A proline lodged among helical leucines marks the site addressed here, on a DUF4154 domain-containing protein from Acinetobacter. A short strand and several polar loops border this hydrophobic patch, and the binder is a nanobody. All structures and outcomes are computed, and none rests on a binding measurement.

Target sequence: MKTLIKRLMLLCSFGWLSVTSHAISTHDLYITTLSILSYAKWDSNTSSRPILCVVDNPAIAQQFRQTIQQNKYNYQVSALSFEQLSRATCQAVFFSTLSAQEEQNAINNILKPPVLTFSSKNKQCEIGSAFCLYQHKQLTAFKVNLDSLGQSKVHVDPRVLLLAKTSER

Starting nanobody: QVQLVEYGGGSVQAGGYLRLSCVASGSIGSLYYAGWYRQAPGKERELVASIESDGTIKYADSVKGRFTISRDNAKNTVYLQMNSLKPEDTAVYYCAAIFHSKYAELYWGQGTQVTVSS

In silico complex, binder last:
């Protein structure tokens, strides 16, 4: 908990949440996605950059590119149409326009594991993407679909759930 | 709905041993992740040991070789065997767990005190 909480607070604090304004902490979808990705095991000793594919949303793809550059993440971004997805090489896929069932169909029939999936539209996270991001009180939160995470064949350190900021009394 | 309860805490002299257990009730899925965390007065909560559903185990450097985490999936129970206890092991020990369900949620126990006197 301590190490994960420190990394989150350091990212938020040193990501200029206090310097650039409170608006960054309320619209931190991109930082949260990239933080989750840091818990995935990619080959850290190779020169290849993992590819984050963003489906049918060039504006989101551009925001990811800016966030990666500003925070020096080691990912590259590919903006794709849904049709292009079957021919693409992706380590992670970000959906923002598909229904949960359409996400699940893509996972079952189009994506080739290992591939980690994210959604900003699928709030219930019962089918479809492995990580489902949403806004809660001006912060980005997320749920994890363990079935889809298992289907992804990507190992993600379960301590990622310490980032979910679930409040307990 | 899920509740975690820690057992086995208490007072012991340095060099002694304790076995903690964390029993889950209300669970509807198999254990995906379990961890033991501890918090000493004036310090932040830290990972002690964890076990994942695939059998992967991690230990804090300060406890390697002295502590052993294990699980009994049929009983939804996670154990921490603590041997060669030192005064610096004095803390409240918390169980944390994730169960396989529709989506992941991290649950915490209320904690059990471990006190190691010299």
């Amino acid at each position: 908990m301590k190490t994960l909480i420190k990394r989150l607070m350091l990212l938020c604090s040193f990501g200029w949440l206090s310097v650039t304004s409170h608006a960054i902490s309320t619209h931190d979808l991109y930082i949260t996605t990239l933080s989750i990705l840091s818990y995935a095991k990619w080959d850290s000793n190779t020169s290849s950059r993992p590819i984050l594919c963003v489906v049918d949303n060039p504006a989101i793809a551009q925001q990811f590119r800016q966030t990666i550059q500003q925070n020096k993440y080691n990912y590259q971004v590919s903006a794709l149409s849904f049709e292009q997805l079957s021919r693409a090489t992706c380590q992670a896929v970000f959906f923002s326009t598909l229904s949960a069932q359409e996400e699940q169909n893509a996972i079952n029939n189009i994506l080739k594991p290992p591939v980690l999936t994210f959604s900003s539209k699928n709030k219930q996270c019962e089918i479809g993407s492995a990580f489902c991001l949403y806004q809660h009180k001006q912060l980005t939160a997320f749920k994890v679909n363990l079935d889809s995470l298992g289907q992804s064949k990507v190992h993600v350190d379960p301590r990622v759930l310490l980032l979910a900021k679930t409040s307990e009394r | 709905q899920v509740q975690l309860v820690e057992y086995g805490g208490g007072s012991v002299q340095a060099g002694g041993y304790l076995r903690l257990s964390c029993v889950a009730s209300g669970s509807i899925g198999s254990l995906y992740y379990a961890g033991w965390y501890r918090q000493a007065p004036g310090k932040e909560r830290e990972l002690v040991a964890s076990i994942e559903s695939d059998g992967t185990i991690k230990y804090a450097d300060s406890v390697k070789g002295r502590f052993t985490i294990s699980r009994d999936n049929a009983k939804n129970t996670v154990y921490l065997q603590m041997n060669s206890l030192k005064p610096e092991d004095t803390a409240v020990y918390y169980c944390a767990a994730i169960f396989h369900s529709k989506y992941a949620e991290l649950y915490w126990g209320q904690g059990t005190q471990v006190t190691v006197s010299s």

Numbering is sequential along each chain, with no antibody scheme applied; residues cited from 124 upward are the target's, and lower numbers are the binder's. Initially, CDR1 and CDR2 meet the target's proline, P158, while CDR3 lies along V144, L146, L161 and L162. Each design is compared with the working design, the best up to that point.

Design 1 changes CDR3 with I to V at position 98, F to R at position 99 and Y to G at position 103. I98 rests on the target's L161, F99 grazes L146, and Y103 skims Q124, C125 and K143 to N145. The combination is predicted to be very harmful. No reliable binding mode emerges, and no one substitution can be blamed.

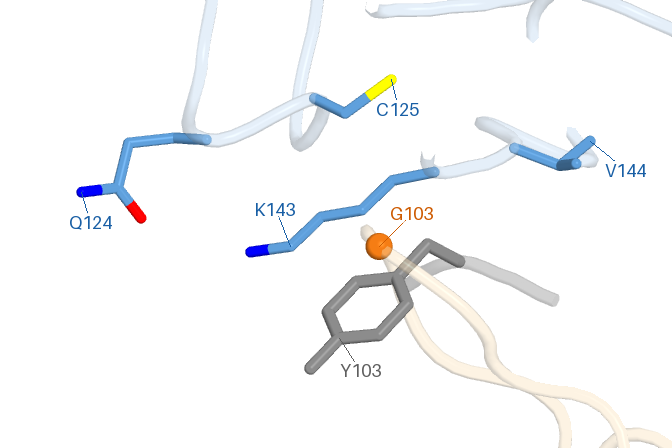
Y to G at position 103 near the target's Q124, C125, K143 and V144, with the old side chain gray, the new orange and target residues blue. The close-ups each come from a single predicted structure, whose polar contacts are dashed; the text follows the consensus of the predictions, so the two can differ.

Design 2 combines F to Y at position 99, Y to A at position 103 and A to H at position 104. F99 and Y103 make only glancing contacts, whereas A104 touches L146 and L161 and hydrogen-bonds to V144, backbone to backbone. These changes are expected to hurt badly. The complex becomes uncertain, possibly because histidine crowds the backbone pairing.

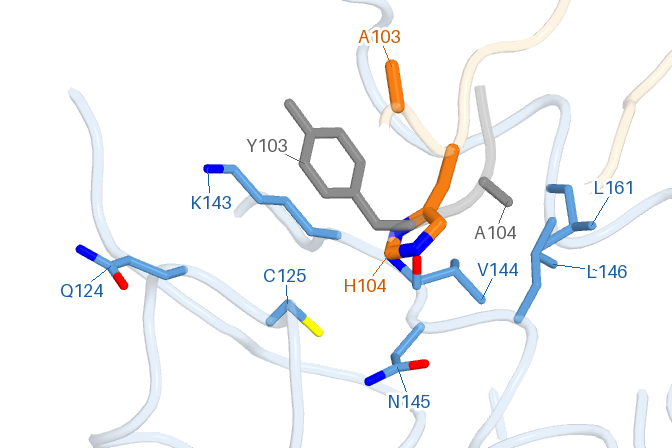
A to H at position 104 and Y to A at position 103, beside the target's K143, V144, L146 and L161.

Design 3 carries Y to K at position 32 in CDR1 and K to I at position 58 in CDR2. Y32 lies against L146 and P158; K58 forms a salt bridge with D157, close to the like-charged R159. The pair is predicted to be severely damaging. The binder is no longer placed reliably, which could reflect a charge on the hydrophobic patch, the lost salt bridge or both.

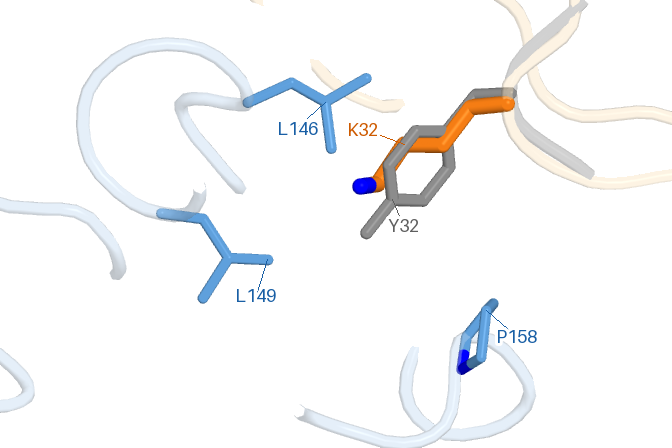
Y to K at position 32, overlaid on the earlier pose, with the target's L146, L149 and P158.

Design 4 introduces Y to V at position 33 and I to Y at position 98, where the old residues contact P158 and L161 respectively. A large harmful effect is predicted. No credible complex forms; valine may cover the proline poorly, or tyrosine may be too bulky beside the leucine.

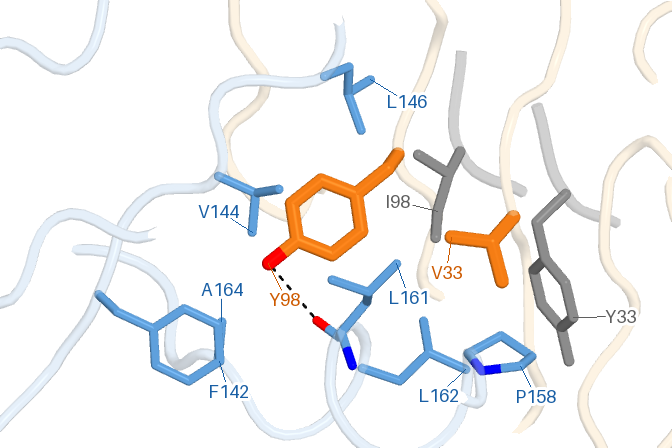
I to Y at position 98 and Y to V at position 33, near the target's L146, P158, L161 and L162.

Design 5 makes one CDR3 substitution, H to Y at position 100, where histidine leans on L146. It is expected to hurt greatly. Docking becomes uncertain, perhaps because the larger ring does not fit.

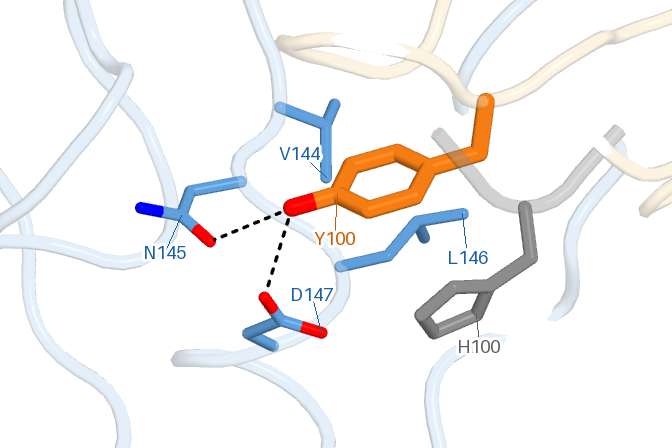
H to Y at position 100, with the target's V144 to D147.

In design 6, Y to I at position 32 replaces the ring that meets L146 and P158. This is predicted to be highly damaging. With no dependable pose remaining, hydrophobicity alone seems insufficient, and a broad, flat ring may matter.

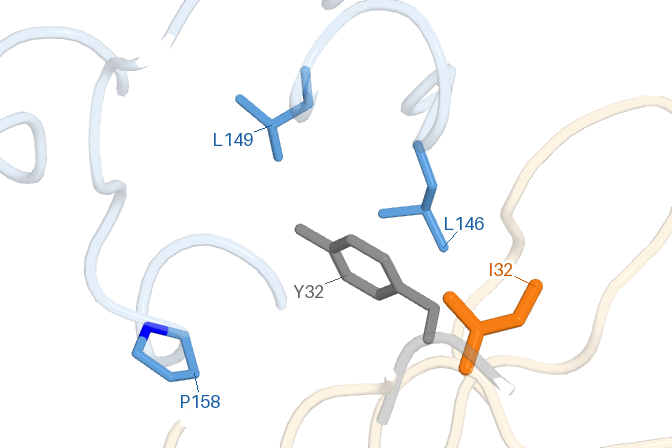
Y to I at position 32, facing the target's L146, L149 and P158.

Design 7 has F to H at position 99, a residue that only brushes L146. The substitution is predicted to be very harmful. So light a contact does not explain the loss of a defined complex; phenylalanine may instead support the shape of CDR3.

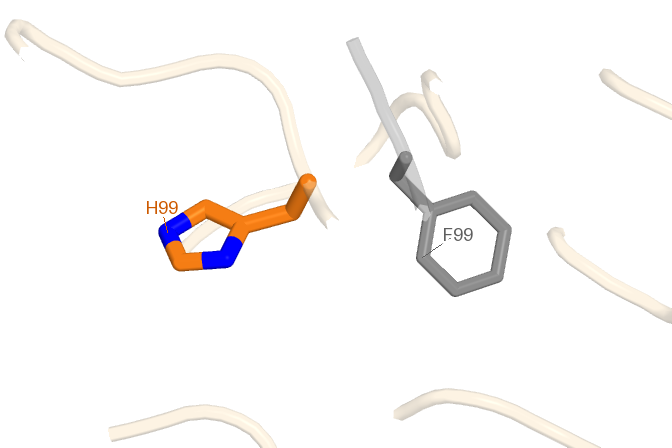
F to H at position 99, with no target residue near enough to draw.

Design 8 pairs Y to H at position 32 with F to Y at position 99, altering the contact with L146 and P158 and the faint one with L146. Together they are expected to hurt considerably. The binder's placement is unresolved, and either ring's added polarity could be responsible.

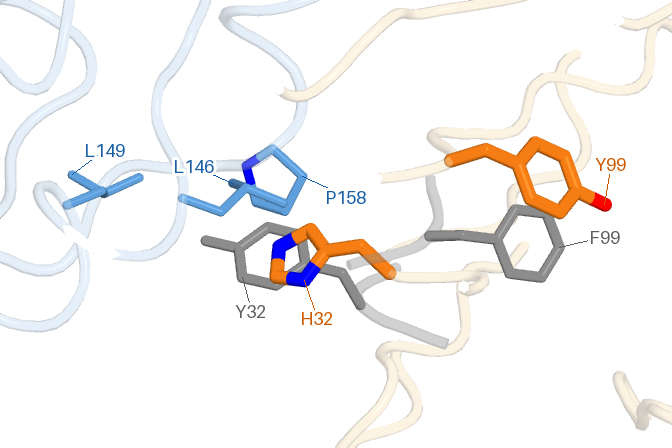
Y to H at position 32 and F to Y at position 99, with the target's L146, L149 and P158.

Design 9 joins Y to F at position 32 with Y to L at position 103. Y32 covers L146 and P158, and Y103 sits loosely by Q124, C125 and K143 to N145. The pair is predicted to be helpful, and this becomes the working design. F32 keeps the L146 contact, while L103 settles against C125 and K143. Elsewhere, E52 gains a hydrogen bond to H155, and K102 pairs its backbone with that of L146. Leucine may seat CDR3 more closely, although its effect is not isolated.

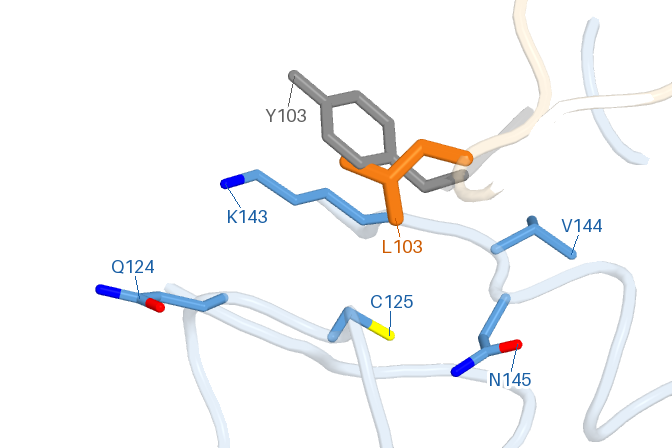
Y to L at position 103, beside the target's Q124, C125 and K143 to N145.

Design 10 shortens a CDR2 side chain with E to D at position 52. The glutamate hydrogen-bonds to H155 and touches P158. The prediction is that this is severely damaging. No trustworthy arrangement remains, and since the charge is unchanged, reach probably matters.

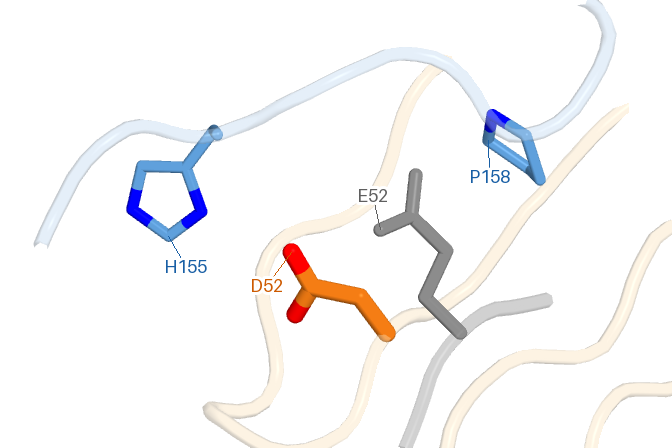
E to D at position 52, with the target's H155 and P158.

Design 11 combines K to Y at position 58 with L to Y at position 103, replacing the residues that meet D157 and, in CDR3, C125 and K143. It is expected to hurt substantially. The interface is left undefined, plausibly through losing both the salt bridge and the leucine's fit.

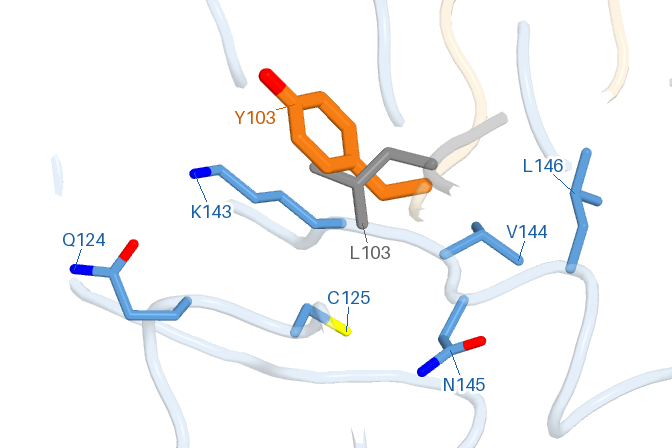
L to Y at position 103, near the target's C125, K143 and V144.

Design 12 tests A to H at position 104 alone. The alanine pairs with the V144 backbone and nestles among V144, L146 and L161. Histidine is predicted to be very harmful here. The model finds no convincing complex, suggesting that there is little room for a ring.

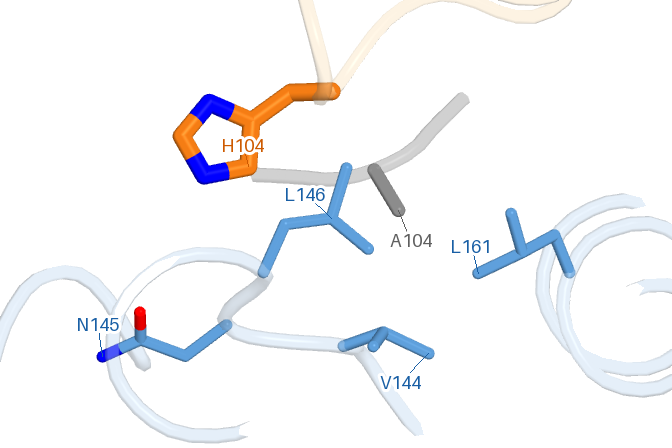
A to H at position 104, among the target's V144, L146 and L161.

Design 13 introduces T to R at position 56, a CDR2 residue with no consistent target contact. The substitution is predicted to be advantageous and enters the working design. R56 lies against H155 and hydrogen-bonds to it, so its length probably reaches a surface that threonine cannot.

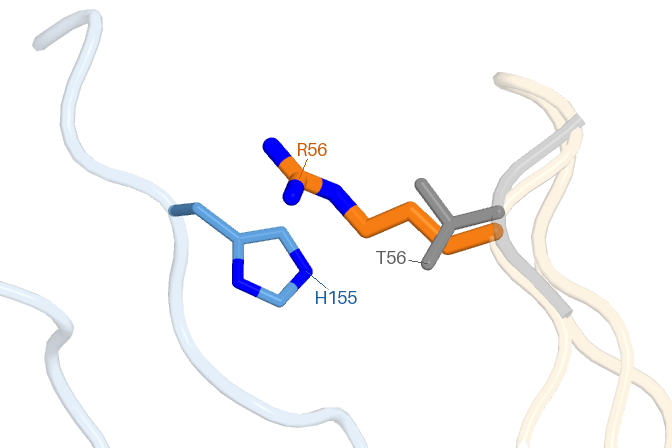
T to R at position 56, beside the target's H155.

Design 14 carries F to Y at position 32, K to R at position 102 and L to M at position 106. In the working design, F32 touches L146 and P158, K102 pairs with the L146 backbone, and L106 meets L162. The set is expected to help, and all three are carried forward. Y32 holds the same contacts. R102 keeps the backbone pairing, lies against E126, hydrogen-bonds to that residue's backbone and forms a salt bridge with D147. M106 spans L161 and L162, and framework Y37 now touches L162. Arginine plausibly suits this acidic edge, but the credit cannot be divided.

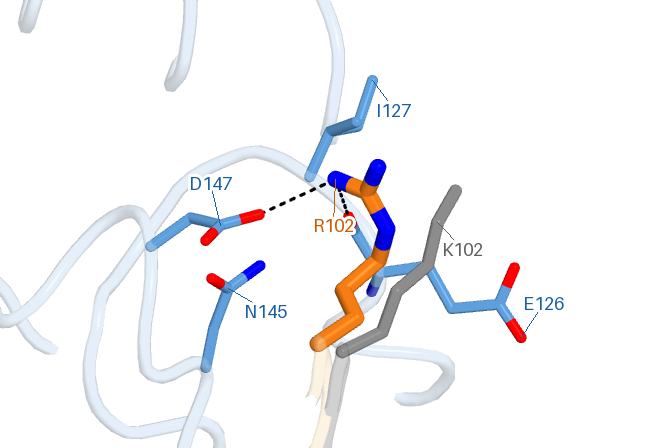
K to R at position 102, with the target's E126, I127, N145 and D147.

Design 15 makes I to V at position 98, where isoleucine contacts L161. This is predicted to be harmless but offers no clear gain, so the working design keeps I98. Valine still reaches L161, suggesting that the extra carbon is dispensable.

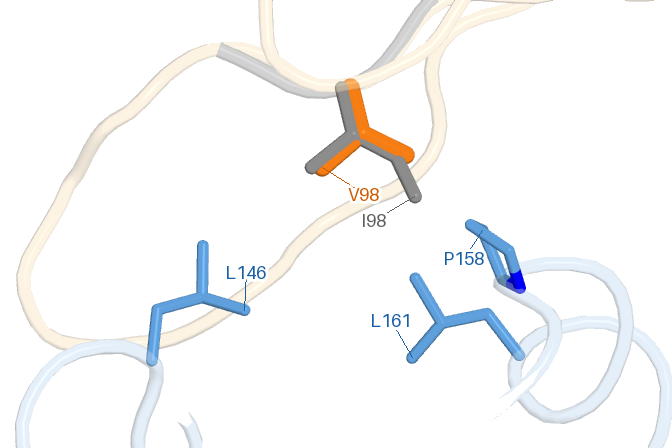
I to V at position 98, near the target's L146, P158 and L161.

Design 16 combines Y to S at position 32, D to Y at position 54 and L to G at position 103. Y32 covers L146 and P158, D54 grazes H155, and L103 meets C125 and K143. Marked harm is predicted. The binder has no well-defined position, perhaps because serine and glycine remove so much contact surface.

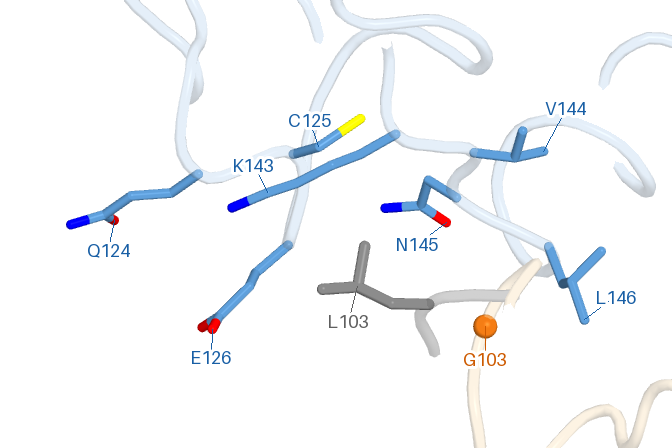
L to G at position 103, overlaid on the earlier pose, with the target's C125, K143 and V144.

Design 17 carries Y to D at position 33, S to V at position 101 and L to Y at position 103. Y33 rests on P158, S101 brushes L146, and L103 touches C125 and K143. The set is expected to hurt severely. No reliable complex is obtained; a charge against the proline is one possible cause among the three.

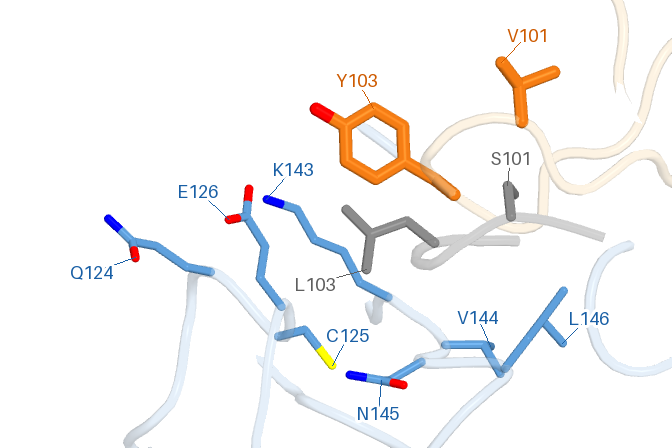
L to Y at position 103 and S to V at position 101, overlaid on the earlier pose, near the target's C125, K143 and L146.

The best overall is design 14, predicted to be far better than the start, with a confidently modelled interface. It differs from the start by R56, R102, L103 and M106.

Final nanobody: QVQLVEYGGGSVQAGGYLRLSCVASGSIGSLYYAGWYRQAPGKERELVASIESDGRIKYADSVKGRFTISRDNAKNTVYLQMNSLKPEDTAVYYCAAIFHSRLAEMYWGQGTQVTVSS

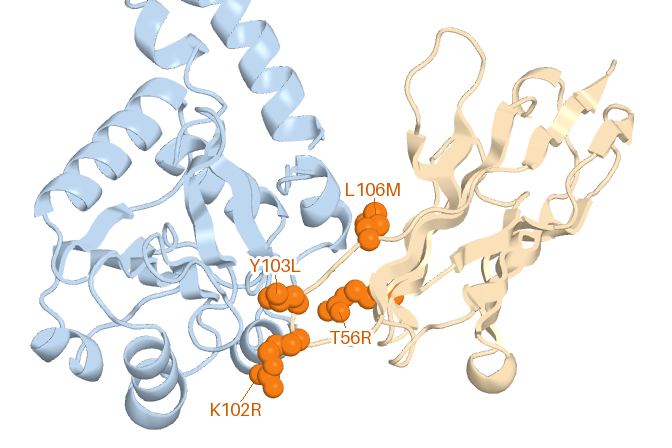
The final complex, with the target pale blue, the binder pale orange and side chains that differ from the start as orange spheres.

The predictions favor a binder that covers the target's L146 and P158 with tyrosine or phenylalanine at position 32, alongside Y33, and meets L161 and L162 with isoleucine or valine at 98, M106 and the framework aromatics Y37 and W108. CDR3 is best served by a small residue at 104 for backbone pairing with V144, and appears to suit leucine at 103 against C125 and K143. At the polar rim, long side chains are preferred: E52 and R56 at H155, K58 at D157, and R102 at E126 and D147. The support for Y33, K58, R102, L103 and M106 comes from contacts and combined substitutions only. The predictions argue against isoleucine at 32, aspartate at 52, tyrosine at 100 and histidine at 104, and against disturbing F99, even though it makes little contact with the target.